The target is a DUF3703 domain-containing protein from Gammaproteobacteria.

Target sequence: MNNELKNAFNTEMILAKTSYKKADYTTAFYHLERVHILGQSYIIPHTYSHWWMCKIGFKTHNTKEIIGQFVRMAASIVFSRIWVPLGNTGGTNVSPFKPMPIPDDLKRFLN

Starting minibinder: SRITVALSLLLIAMAGNIDGDDDTDDEFIEVLEGAVAYLPGEGTDEEARRALEIAQEMLRRSLAQ

A model of the two together, with the target as the first chain:
């Protein structure tokens, strides 16, 4: 990760954690979607984003999110060079293979 | 198998960090790094054992609470 991308990733992660601590899981998940977009090309950041989404699944009693995120974490670790579509938000409500529009404020970090 | 070891490291770290705070995230990342390095053969068995020790300690602390 270059420094600019790393800073953007960490900023979104701080915002996600802040919201999570306040039990604002909707806001926390929104920021984790942005974290996933920024980090999905790197194994550790990609897996880390899914882990936090899984944590929200536990707090919200969302079995689909828990299981789906575990599978995505395992796949990320085992298949370190898996093809990940650009802009994918990483939640279980979207296909892991679906490319999605990159938010305009994140585009400069992904080029 | 290396895959079994890597997935075991992940599962143990998840269990130890599920209610964790900012301090446990660094340990979780360290365990993930060990698991990822071990799979392609770049990591040593000693590095994997150290990652397992970290993950097990995380879990012990979680269960003590």
């Amino acid at each position: 990760m270059n420094n600019e991308l790393k800073n953007a990733f960490n900023t979104e992660m701080i915002l996600a954690k802040t919201s999570y601590k306040k039990a604002d899981y909707t806001t926390a998940f929104y920021h984790l979607e942005r974290v996933h977009i920024l980090g999905q090309s790197y194994i550790i950041p990609h897996t880390y984003s899914h882990w936090w989404m899984c944590k929200i699944g536990f707090k919200t009693h969302n079995t689909k999110e828990i299981i789906g995120q575990f599978v995505r974490m395992a796949a990320s670790i085992v298949f370190s060079r898996i093809w990940v579509p650009l802009g994918n938000t990483g939640g279980t409500n979207v296909s892991p293979f679906k490319p999605m529009p990159i938010p305009d404020d994140l585009k400069r970090f992904l080029n | 198998s290396r895959i079994t070891v890597a997935l075991s490291l992940l599962l143990i770290a998840m269990a130890g960090n599920i209610d964790g705070d900012d301090d446990t995230d660094d340990e979780f990342i360290e365990v993930l790094e060990g698991a990822v390095a071990y799979l392609p053969g770049e990591g040593t068995d000693e590095e994997a054992r150290r990652a397992l020790e970290i993950a097990q300690e995380m879990l012990r602390r979680s269960l003590a609470q």

All structures and binding outcomes here are computed, not measured.

The first design puts G20S and D25N into the starting binder, our template. G20 grazes target K55, while D25 forms a salt bridge with target K17 and hydrogen bonds with target Y48 and W52. The prediction flags this pair as probably far looser than the template, with no reliable binding pose. Losing the aspartate's charge is a plausible cause, though the loop may also need glycine's flexibility.

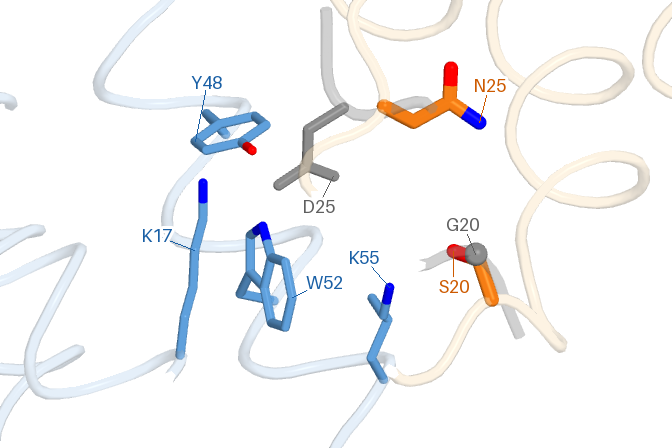
D25N and G20S, with old side chains in gray, new ones in orange, and target K17, Y48, W52 and K55 in blue. Here and below, any dashes link polar atoms that lie close in one sampled model; some don't hold up in repeat predictions, and the text doesn't count them.

E33R and V36W change helix 2, where E33 touches target I44 and V36 meets target I43, I44 and I77. Owing to these substitutions, the complex is predicted to weaken. Its geometry is uncertain, but tryptophan may be too bulky among those isoleucines.

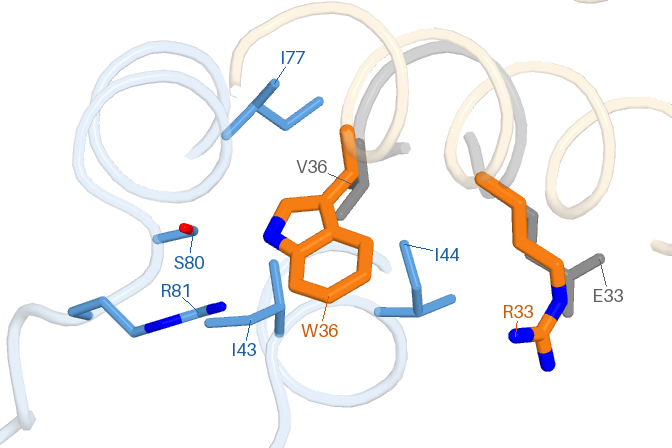
V36W and E33R near target I43, I44 and I77.

D22Y and D25N replace the aspartates that pair with target K21 and K17, respectively. They render the binder much less potent in the prediction, and it cannot be placed reliably. Both designs containing D25N fare badly, which points to that charge without isolating it.

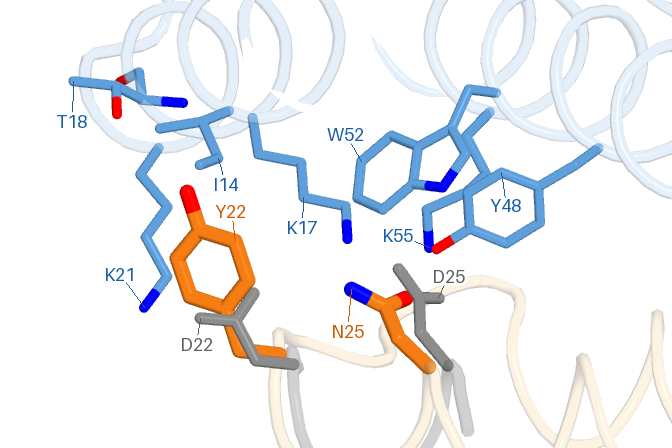
D25N and D22Y with target K17, K21, Y48 and W52.

I29F alters a helix 2 residue lying against target I44 and Y48, and A35L alters one with no lasting target contact. Together they make predicted binding weaker. No clear pose emerges, though both add bulk, so crowding is possible.

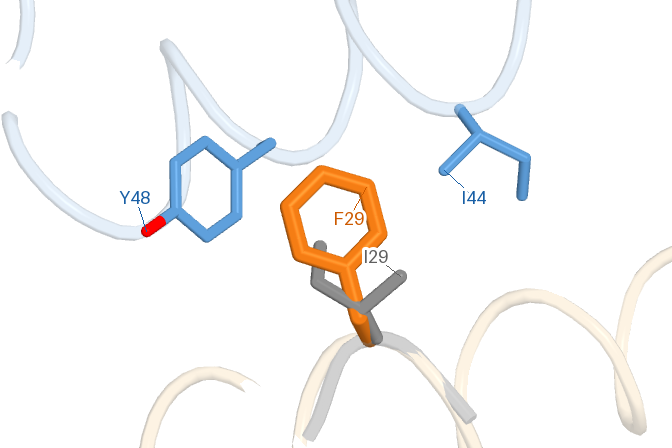
I29F beside target I44 and Y48.

N17T and I18Y sit at the end of helix 1. Binder N17 hydrogen bonds to target W51 and K55, and I18 rests against both and target F58. The predicted affinity trails the template's, with the new contacts unresolved. Threonine's β-branch may strain the helix, or tyrosine may not fit.

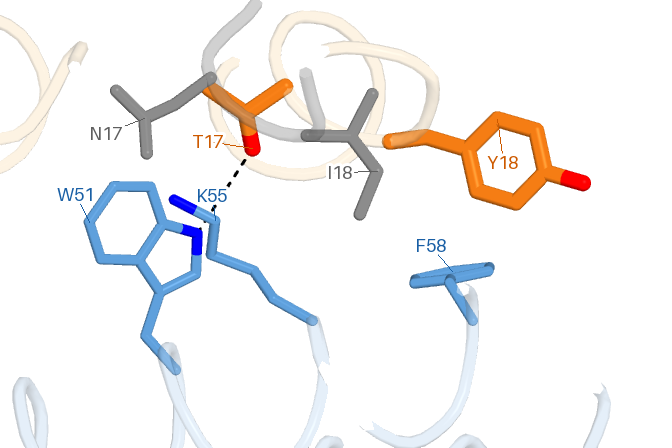
N17T and I18Y with target W51, K55 and F58.

L7Q and L32V replace a leucine in each helix, the first touching target A74 and V78, the second target T47. The pair is flagged as probably far looser in the model, which finds no dependable pose. A polar glutamine and a shorter valine could each cost hydrophobic packing.

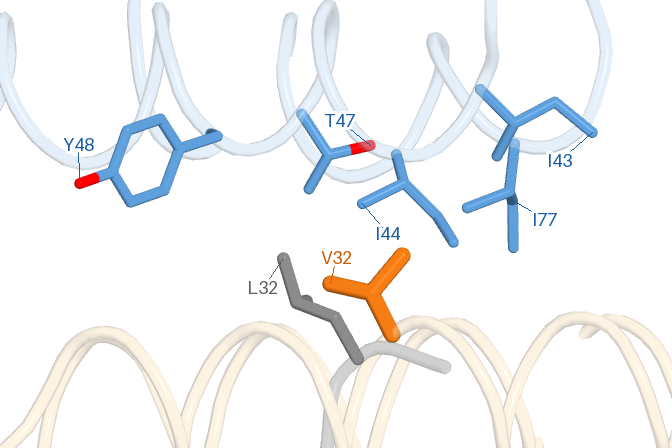
L32V near target I44, T47 and I77.

Next come L10W and G20D. L10 lies against target M73 and I77, and G20 brushes target K55. With these substitutions, the modelled complex weakens sharply and has no well-defined arrangement. The large indole may overfill the leucine's space, although the loop glycine is also lost again.

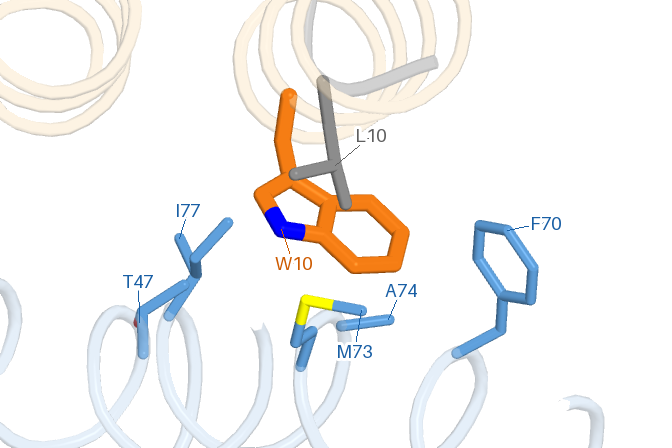
L10W among target F70, M73, A74 and I77.

N17L removes the amide that bonds to target W51 and K55, while L39I reshapes a contact with target I77 and V78. The pair is expected to render the binder less potent. Without a trustworthy pose the cause is unclear, but extra hydrophobicity at binder position 17 is not enough here.

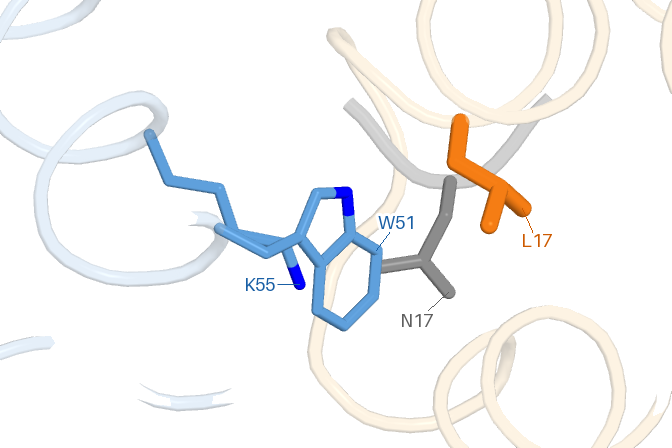
N17L beside target W51 and K55.

L32Y and E33Q change helix 2 neighbours that touch target T47 and I44, respectively. They make computed binding weaker and leave the docking uncertain. Tyrosine may be too large or polar here, and the earlier valine design is also consistent with a preference for leucine's shape.

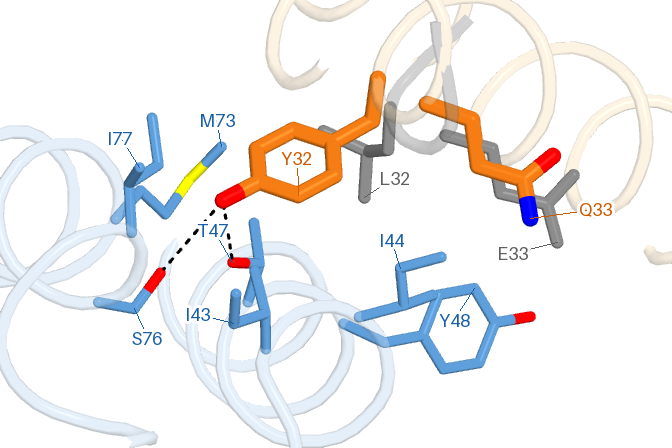
L32Y and E33Q near target I44, T47 and I77.

M14R replaces a methionine nestled among target W51, F70 and M73, and D22P removes the partner of target K21. The predicted affinity falls far below the template's. No pose is convincing, but burying a charge among nonpolar side chains is usually costly, and the lost salt bridge may add to that.

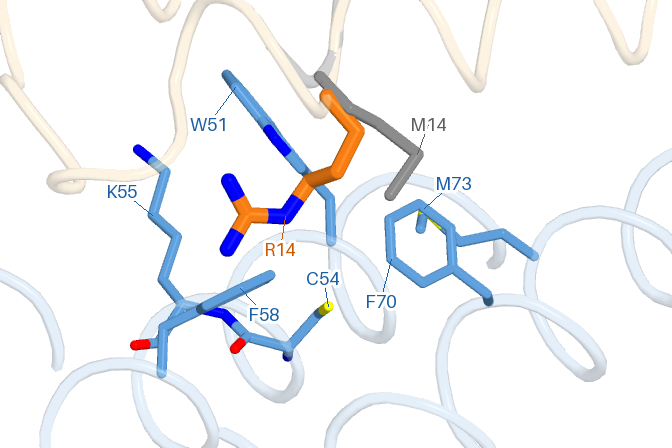
M14R among target W51, F70 and M73.

L11E and I18L both fall in helix 1, where L11 touches target F70 and I18 touches target W51, K55 and F58. The prediction flags them as probably indistinguishable from the template, which is kept. E11 makes no stable target contact, and L18 retains target W51 and F58. Binder F28 gains target Y48, while binder D19 loses its salt bridge to target K59. Position 11 may be peripheral enough to tolerate a charge, and leucine seems a fair substitute at 18.

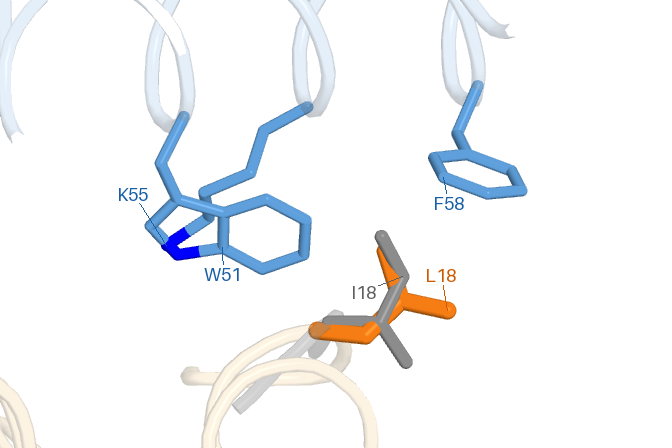
I18L with target W51, K55 and F58.

N17T and D22N alter the hydrogen bonding residue at target W51 and K55 and the acid paired with target K21. Owing to the two changes, the complex is expected to weaken. Its structure is unresolved, and either threonine's poor helix propensity or the missing charge could be responsible.

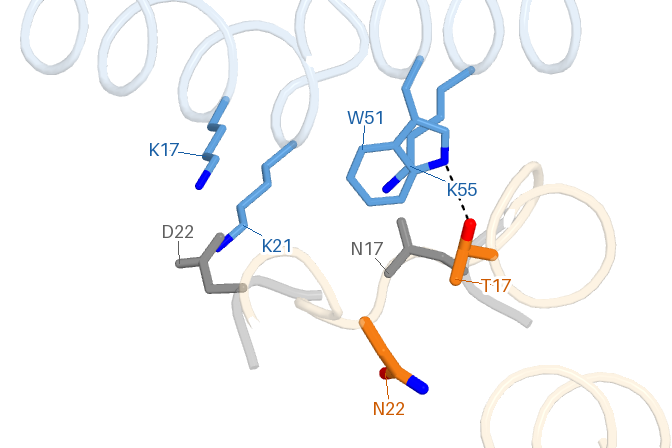
N17T and D22N with target K21, W51 and K55.

N17A trims that same asparagine, and E33H replaces the glutamate against target I44. They render the binder more potent in the prediction, and this design becomes the template. A17 still touches target W51, without the hydrogen bonds, and H33 still touches target I44. Binder D19, I29 and V36 lose target K59, I44 and I77, respectively, so the contacts do not explain the gain. Alanine is small and helix-friendly, which may suit this spot better than threonine or leucine, but H33 could also contribute.

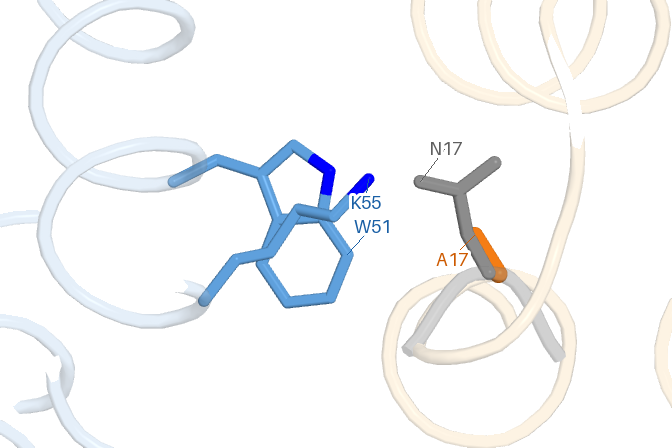
N17A beside target W51 and K55.

On the new template, L10H changes the leucine against target M73 and I77, and V36I enlarges the valine against target I43 and I44. They make predicted binding much weaker, with no settled pose. A polar imidazole on that greasy surface seems the likelier problem.

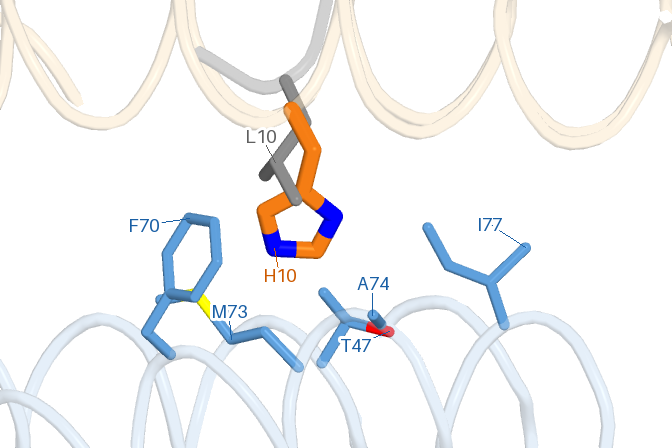
L10H among target F70, M73 and I77.

L10V shortens the same leucine, and F28I removes a ring lying against target W51. The computed affinity trails the template's by a wide margin, and the binder's placement is doubtful. Both smaller, β-branched residues may leave gaps. Large, polar and short replacements for L10 all fare badly, though always alongside another substitution.

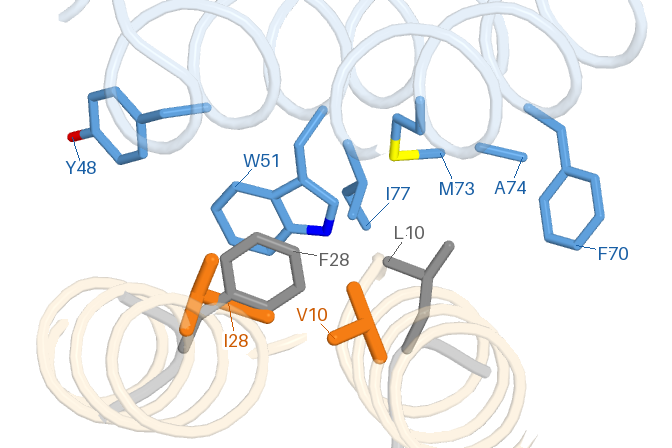
L10V and F28I with target W51, M73 and I77.

L39A and P40S sit at the end of helix 2, where L39 touches target I77 and V78 and P40 has no consistent partner. The prediction flags the pair as probably far tighter, and it is carried into the template. A39 keeps target I77, and S40 skims target S80. Binder I3, L10 and L32 pick up target V78, F70 and I77, respectively. Replacing proline may relax the helix end, and alanine may let the binder settle closer, but their contributions cannot be separated.

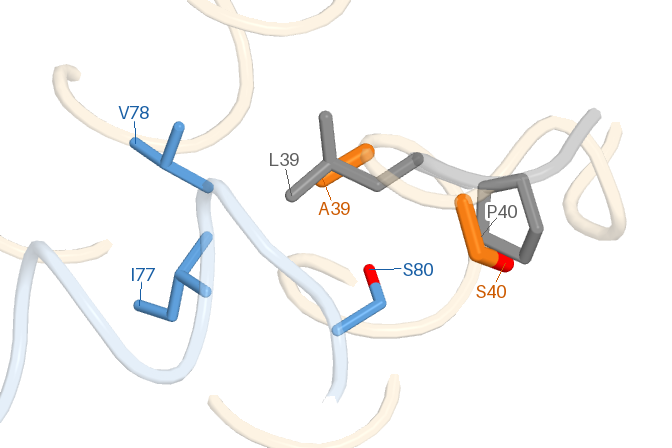
L39A and P40S near target I77, V78 and S80.

I3W and A39I enlarge residues touching target V78 and I77, respectively. The complex is predicted to hold about as well as before, so the template stays. W3 reaches both target residues, while I39 only grazes I77. Binder L7 loses target A74 and V78, and L10 loses target F70, so the added bulk seems to trade one set of contacts for another.

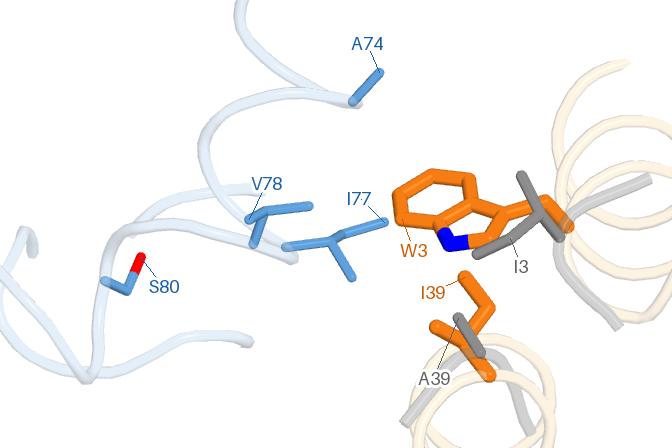
I3W and A39I with target A74, I77 and V78.

I18M replaces the isoleucine against target W51, K55 and F58, and F28Y adds a hydroxyl to the ring on target W51. They are predicted to render the binder far less potent, with no credible pose. Since position 18 accepts leucine and both F28 variants fare badly, suspicion leans toward the hydroxyl, though methionine is not cleared.

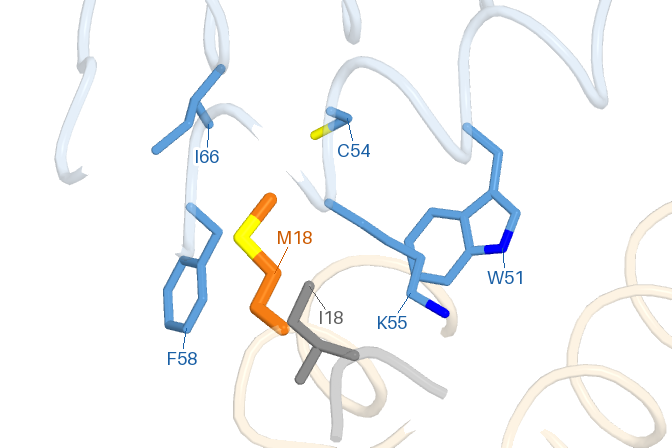
I18M near target W51, K55 and F58.

The best design overall carries N17A, E33H, L39A and P40S. It has a confidently modelled interface and is predicted to bind far better than the starting binder.

Its sequence: SRITVALSLLLIAMAGAIDGDDDTDDEFIEVLHGAVAYASGEGTDEEARRALEIAQEMLRRSLAQ

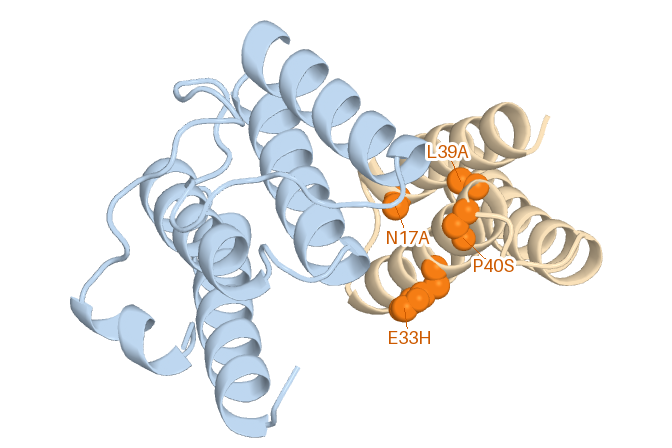
The whole final complex, with the target in pale blue, the binder in pale orange and side chains that differ from the start as orange spheres.

Against this target, the predictions favor a closely fitted hydrophobic face on two helices. Binder L7, L10 and M14 cover the target surface formed by W51, F70, M73, A74, I77 and V78. Target W51 is also flanked by the binder's phenylalanine at 28 and an isoleucine or leucine at 18. Medium aliphatic residues at binder 29, 32 and 36 cover target I43, I44, T47 and Y48. Aspartates at 22 and 25 meet target K21 and K17, with D25 also bonding to target Y48 and W52.

The predictions also favor alanine at binder 17 with histidine at 33, and alanine at 39 with serine replacing proline at 40. They disfavor polar or charged residues at 7, 10 and 14, aromatic bulk at 10, 18, 29, 32 and 36, and replacing G20, D22, D25 or F28. Because the substitutions all come in pairs, each single-position preference remains an inference.